The target is a winged helix-turn-helix transcriptional regulator.

Target sequence: MVSDDVRELIGRKRTIEILELLVASDRLNYTEIENEIASSSDTITDALDLLCEHELVERVEEGPKNVKYNATETGQDFHRAIEAIEDMLSE

Starting binder sequence: SSRAKFLKLLDILYDIRDLILTDYASEEDPEVKEFNRKLEKFKKIIEEVIKKDPGIKEFPEEILEELYDIALEMLLLFLKIVKKKKNQ

Structure prediction before any mutation:
Amino acid sequence: MVSDDVRELIGRKRTIEILELLVASDRLNYTEIENEIASSSDTITDALDLLCEHELVERVEEGPKNVKYNATETGQDFHRAIEAIEDMLSE
Amino acid sequence: SSRAKFLKLLDILYDIRDLILTDYASEEDPEVKEFNRKLEKFKKIIEEVIKKDPGIKEFPEEILEELYDIALEMLLLFLKIVKKKKNQ
């Protein structure tokens, strides 16, 4: 039975999309993420908070008012597993 | 083929186990024991399907659903183990 945490992550399509973006990119600030993801600021902020809570993404402070987001090794492995699972559902 | 996809997923799940044991927890942790139990079950289901039909390419739907559910439960355990370590 799938738990509430996995359902929360998977059920928020934008959360997985943001993780995928960060896996494929160098560090991105909030505006760069917002430009790539067609969603509200609240949705993006909630997704980033959730990803950081589970250590899939980390916040990197590069100076005052200069926060960047980066996929961790944990986030990269989680993403590979999710991609493999999604691939199983396609022909 | 679903055979190839599940073998690839099996490899990824082993990579995740190795990451857990290197950075997050020991084999004595209950969540790691459960992860390892599910990994062994995942592996054995694949092995039994292939043993019964060594040339199989597409696994039966009920097997796909079971493997999918096990893999998702294992990802949940992975997230729980990571969060537990972060809180220490």

Every structure and binding outcome here comes from computation rather than experiment.

## Variant 1: Y68F

With the starting design as the reference, what does Y68F in the binder's helix 3 do?

Predicted affinity is lower, so the mutation is dropped. Tyr68 rests against the target's Ile85 and Leu89, whereas the phenylalanine variant cannot be placed on the target with confidence. Only a hydroxyl group is removed, and these nonpolar contacts do not explain why it should matter.

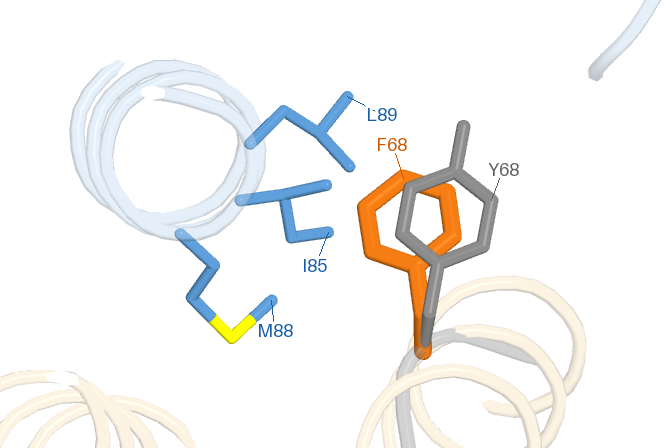
Y68F is laid onto the earlier design's pose, with the old side chain in gray, the new one in orange and target residues Ile85, Met88 and Leu89 in blue. Here and below, any dashes link polar atoms that lie close in one sampled model; only those that persist from model to model count as bonds in the text.

## Variant 2: K86R

How does K86R, near the end of binder helix 3, compare with the reference?

It is predicted to be harmful and is not kept. Lys86 donates a hydrogen bond to the backbone of the target's Cys52. Arginine preserves the positive charge, but the modelled complex is too uncertain to show what becomes of that bond.

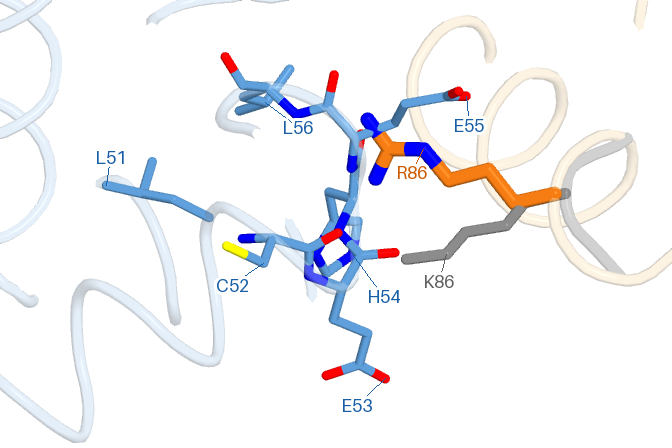
K86R is overlaid on the earlier design's pose, beside target residues Leu51 through Leu56.

## Variant 3: L75E

What happens when L75E places an acidic side chain in binder helix 3?

The variant has lower predicted affinity, and Leu75 stays. This leucine nestles among the target's Phe78, Ala81, Ile82 and Ile85. No reliable binding arrangement emerges with glutamate, probably because a carboxylate would have to shed water in a patch that offers it no polar partner.

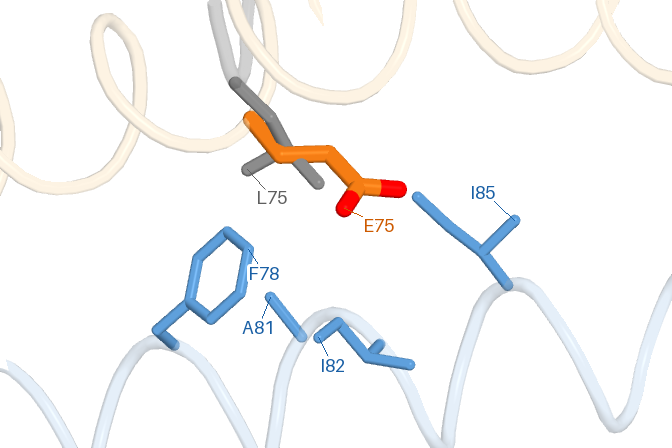
L75E is shown with target residues Phe78, Ala81, Ile82 and Ile85.

## Variant 4: L19I

Does L19I, an exchange of isomers in binder helix 1, make a difference?

Yes, predicted affinity is lower, and the starting design remains the reference. Leu19 lies against the target's Glu73 and Asp77, while the variant's position on the target is uncertain. Isoleucine branches closer to the backbone and is less favorable in helices, either of which might contribute.

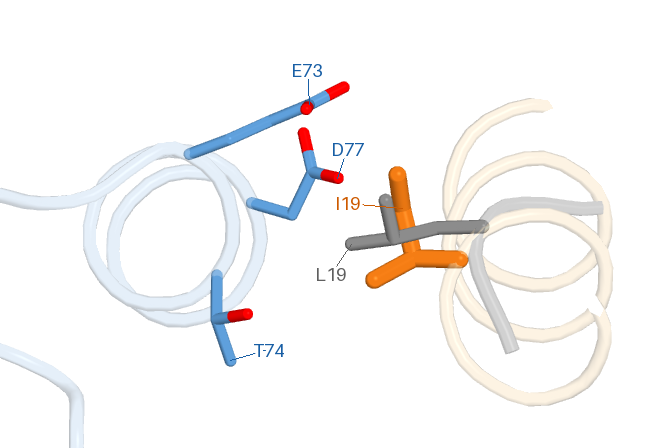
L19I appears beside the target's Glu73, Thr74 and Asp77.

## Variant 5: F6A

What follows when F6A removes an aromatic ring from binder helix 1?

Predicted affinity is far higher, and this variant becomes the reference. Phe6 presses against the target's Met88, which Ala6 only grazes. Elsewhere, binder Leu64 now meets Met88, and binder Lys5 gains a salt bridge to target Asp87. The target's Glu55 trades its contact with binder Val82 for one with Tyr24. A plausible reading is that the bulky ring crowds the area around Met88, and removing it lets both binder helices settle more favorably.

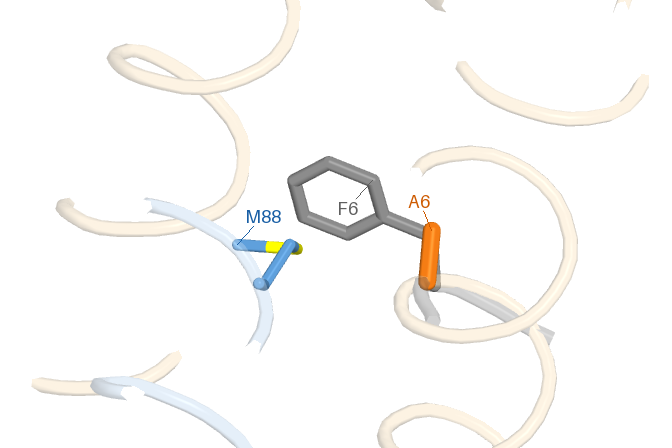
F6A is shown next to target residue Met88.

## Variant 6: E65I

With F6A carried forward, how does E65I in binder helix 3 fare?

It is predicted to be harmless but brings no clear gain, so the reference stands. Glu65 only brushes the target's Leu89, and Ile65 makes no consistent contact with the target. The added hydrophobic surface seems to have nothing to bury itself against.

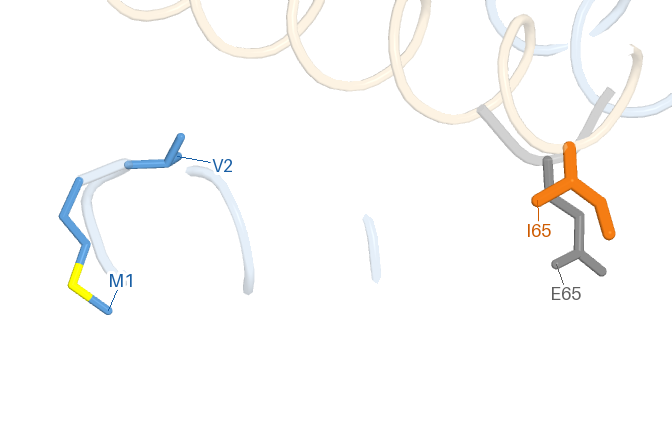
E65I is drawn with the target's Met1 and Val2.

## Variant 7: L9I

What is the effect of L9I in binder helix 1?

Predicted affinity is lower, and leucine is retained. Both side chains touch the target's Ala84, Ile85 and Met88, but in the variant, binder Ile16 loses contact with target Asp77. The different branching may nudge the helix, so that the cost appears two turns away from the mutation.

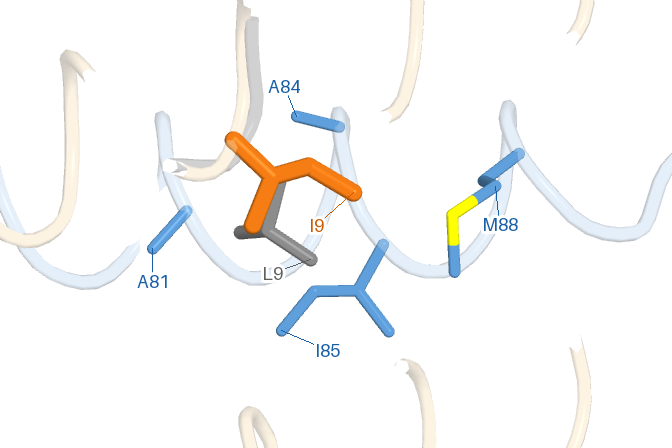
L9I is shown among target residues Ala81, Ala84, Ile85 and Met88.

## Variant 8: L79M

How does the design respond to L79M in binder helix 3?

The mutation is predicted to be harmful and is set aside. Leu79 sits against the target's Ile10, His54, Leu56 and Phe78, and methionine exchanges Ile10 for Val6 while keeping the others.

Binder Leu76 gains contact with target Ser3, and binder Lys86 gains a hydrogen bond to the backbone of target Glu53. However, binder Tyr24 and Lys83 lose their packing against target Glu55 and His54, respectively. The longer, more flexible side chain may rearrange this region into a poorer overall fit.

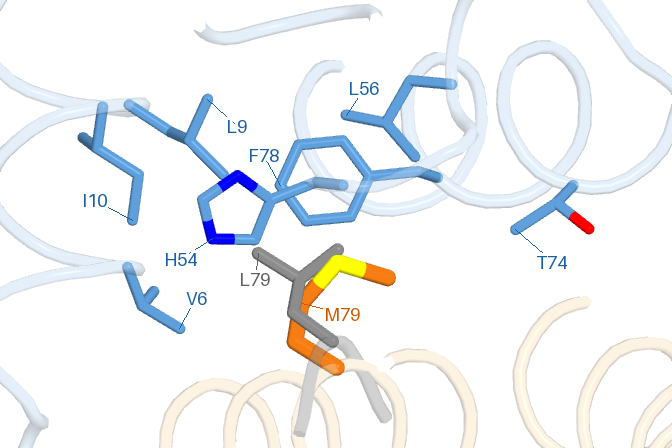
L79M appears with target residues including Val6, Ile10, His54, Leu56 and Phe78.

## Variant 9: Y68W

What does the larger ring of Y68W do in binder helix 3?

It gives lower predicted affinity, so Tyr68 stays. Tryptophan still contacts the target's Ile85 and Leu89. Binder Lys5 gains a hydrogen bond to the backbone of target Ser90, and binder Leu76 and Val82 pick up target Ser3 and Glu55. As with L79M, binder Tyr24 and Lys83 stop resting on target Glu55 and His54. Such distant changes suggest that the binder shifts to accommodate the ring.

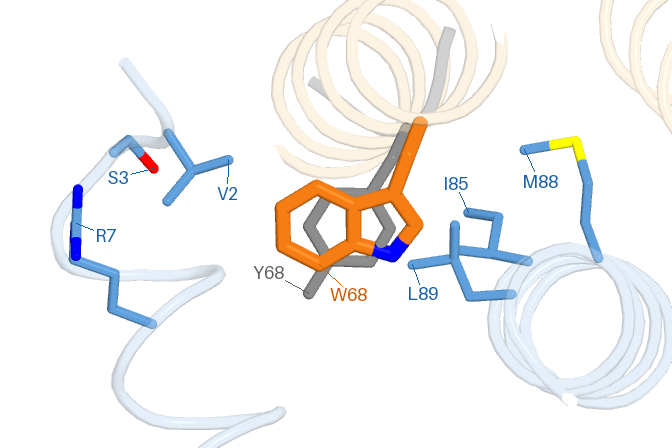
Y68W is shown with target residues including Val2, Arg7, Ile85, Met88 and Leu89.

## Variant 10: L67I

Where does L67I, also in binder helix 3, stand against the reference?

Its predicted affinity is lower, and it is not carried forward. Leucine and isoleucine both lean on the target's Met88, so the contacts do not account for the difference.

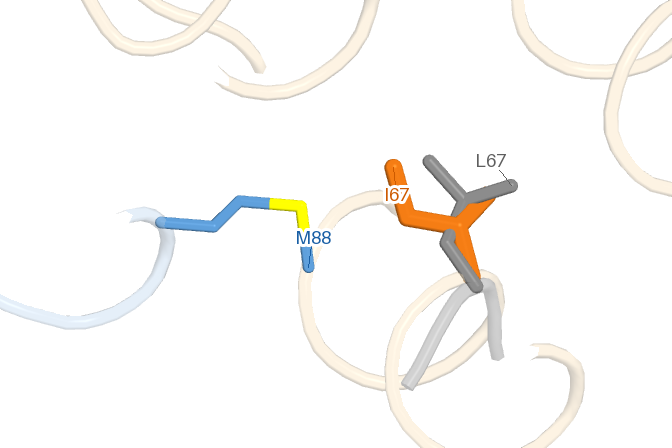
L67I is drawn beside the target's Met88.

## Variant 11: L9W

What comes of putting tryptophan into binder helix 1 with L9W?

Predicted affinity is far lower, and the reference is unchanged. Leu9 fits against the target's Ala84, Ile85 and Met88, but the tryptophan variant has no dependable placement. The rigid indole is probably too large for this space. Taken with L9I, the result suggests a site that is sensitive to shape as well as size.

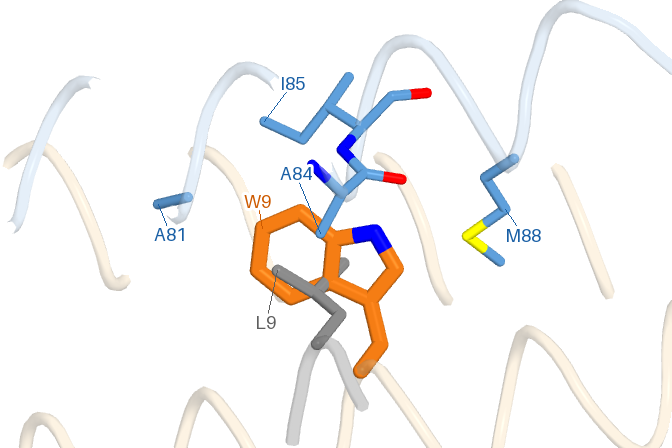
L9W appears among target residues Ala81, Ala84, Ile85 and Met88.

## Variant 12: L76D

What happens when L76D places an acidic side chain in binder helix 3?

The mutation is predicted to be helpful, and it joins F6A in the reference. Leu76 contacts the target's Val6 and Ile10, whereas Asp76 lies against Ser3, in a loop near the target's N terminus.

Binder Leu79 gains target Asp5 and loses His54. The target's Glu55 gives up its hydrogen bond and packing with binder Tyr24 and meets binder Val82 and Lys86 instead. A short polar side chain may suit the surroundings of Ser3, though the benefit could also come from this wider rearrangement.

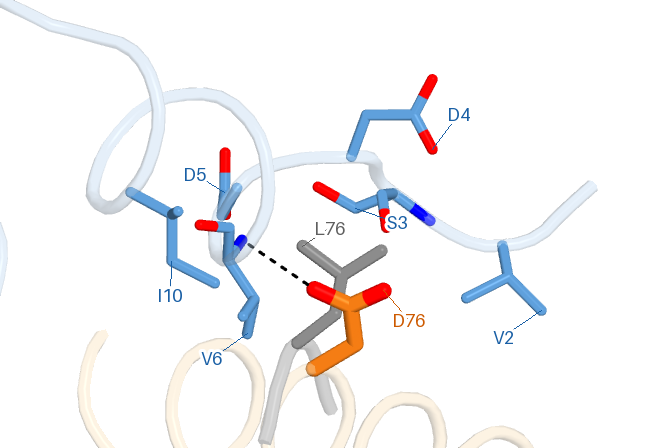
L76D is shown with target residues Val2 through Val6 and Ile10.

## Variant 13: S2T

With F6A and L76D in place, does S2T at the start of binder helix 1 matter?

Predicted affinity is about the same, and Ser2 is kept. Serine has no lasting contact with the target, and threonine only skims the target's Met88. Its extra methyl group probably buries too little surface to count.

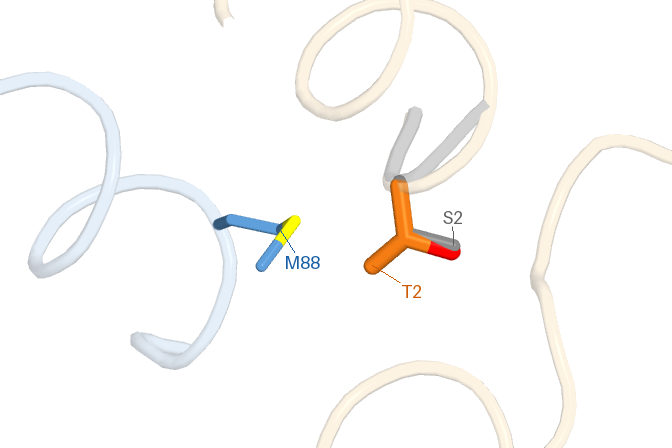
S2T is drawn near target residue Met88.

## Variant 14: D23K

What does reversing a charge in binder helix 1 with D23K do?

It leaves predicted affinity essentially level, so the reference holds. Asp23 sits near the target's similarly charged Glu73, and Lys23 turns that pairing into a salt bridge. Water may screen both the old repulsion and the new attraction, and immobilizing a flexible lysine has a cost of its own.

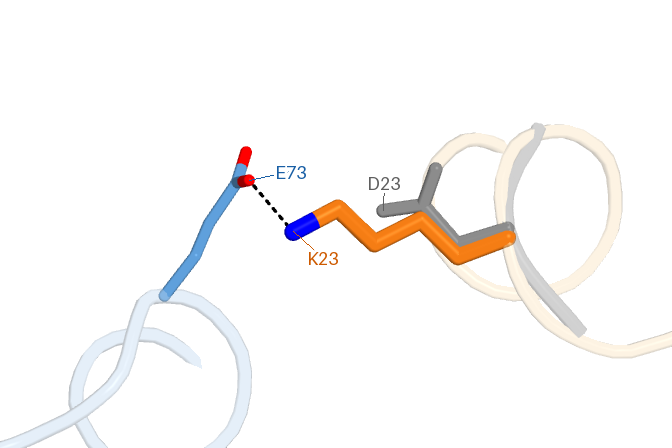
D23K appears beside the target's Glu73.

## Variant 15: I12D

How does I12D, a change from nonpolar to acidic in binder helix 1, turn out?

It is predicted to be harmless, with no clear advantage, and is not adopted. Ile12 touches the target's Arg80 and Ala81, and Asp12 keeps both contacts while adding a salt bridge to Arg80. That attraction may roughly repay the loss of hydrophobic surface. Unlike the glutamate of L75E, this carboxylate has a positive partner within reach.

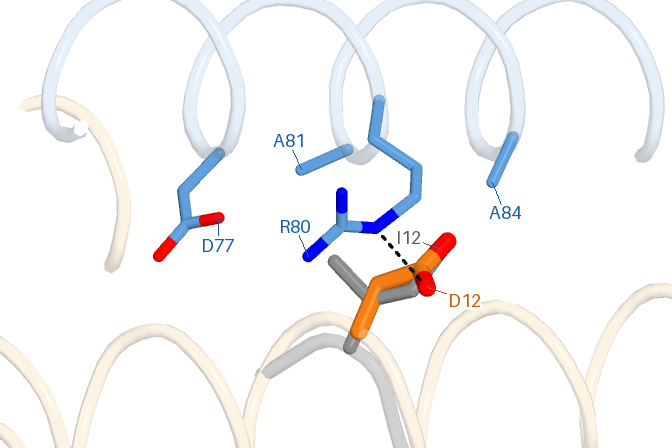
I12D is shown with target residues Asp77, Arg80, Ala81 and Ala84.

## Variant 16: E65M

What is the result of E65M in binder helix 3?

Predicted affinity hardly changes, and Glu65 remains. In the current reference, this glutamate has no steady partner on the target, and methionine only just reaches the target's Leu89. Together with E65I, this suggests that the position lies too far toward the rim to contribute much.

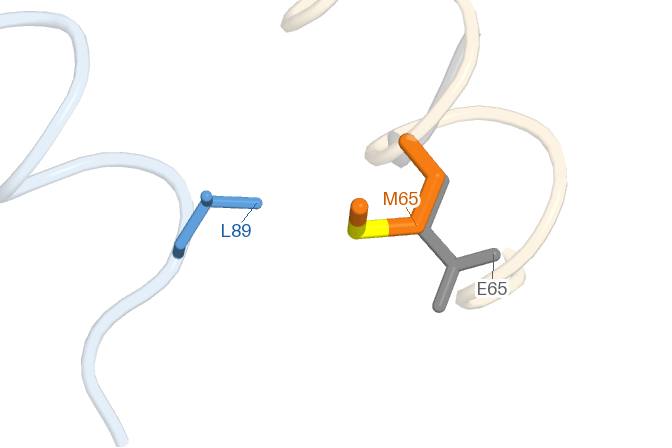
E65M is drawn with target residue Leu89.

## Variant 17: K86R

How does K86R in binder helix 3 fare when the reference carries F6A and L76D?

Here it is predicted to be harmless, though no better, and lysine stays. Lys86 forms a hydrogen bond to the backbone of target Glu53 and lies against target Glu55, making a salt bridge with it. Arg86 bonds to the backbones of target Cys52 and Glu53 and touches Glu53 and Glu55, but lacks the salt bridge. These gains and losses may cancel. The same mutation lowers predicted affinity in the starting design, so its effect appears to depend on the rest of the binder.

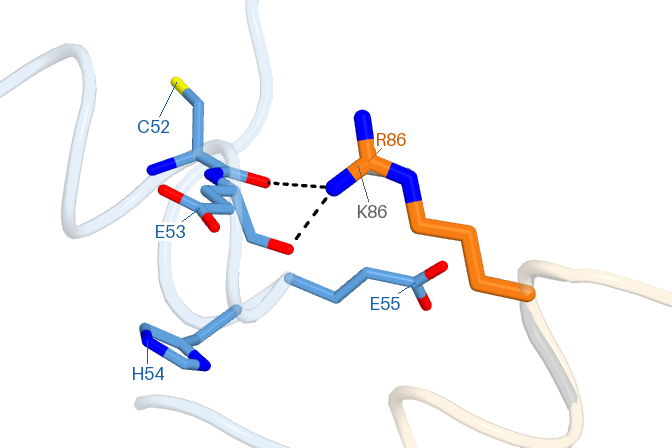
K86R appears with the target's Cys52, Glu53, His54 and Glu55.

## The best design

Variant 12, which carries F6A and L76D, is the best overall. Its interface is modelled with confidence, and its predicted affinity is far higher than that of the starting design.

Final binder sequence: SSRAKALKLLDILYDIRDLILTDYASEEDPEVKEFNRKLEKFKKIIEEVIKKDPGIKEFPEEILEELYDIALEMLDLFLKIVKKKKNQ

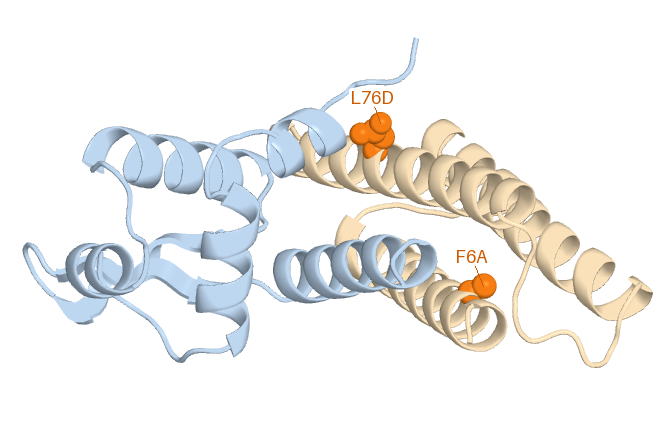
The whole final complex shows the target in pale blue and the binder in pale orange, with the side chains that differ from the start as orange spheres.

## What this target wants from a binder

The predictions favor a closely fitted hydrophobic face, formed by binder helices 1 and 3, against the target helix bearing Phe78, Ala81, Ile85 and Met88. Binder Leu9, Leu67, Tyr68, Leu75 and Leu79 carry this face, and Leu19 extends the packing toward target Glu73 and Asp77. Leucine is preferred at these positions, apart from tyrosine at 68. Every replacement tried there lowers predicted affinity, even the conservative ones, although several of those variants have uncertain structures.

Beside this core, the predictions favor small alanine over phenylalanine at binder position 6, and short, polar aspartate over leucine at 76. Complementary charges border the modelled interface: binder Lys5 pairs with target Asp87 and Glu91, binder Asp15 with target Arg80, and binder Lys83 and Lys86 with target Glu53 and Glu55. Further salt bridges from binder positions 12 and 23 bring no clear predicted gain, nor do the changes tried at 2 and 65.

The binder changes that the predictions discourage are bulky rings at 6 or 9, an acidic side chain at 75, isoleucine at 9, 19 or 67, methionine at 79, and phenylalanine or tryptophan at 68.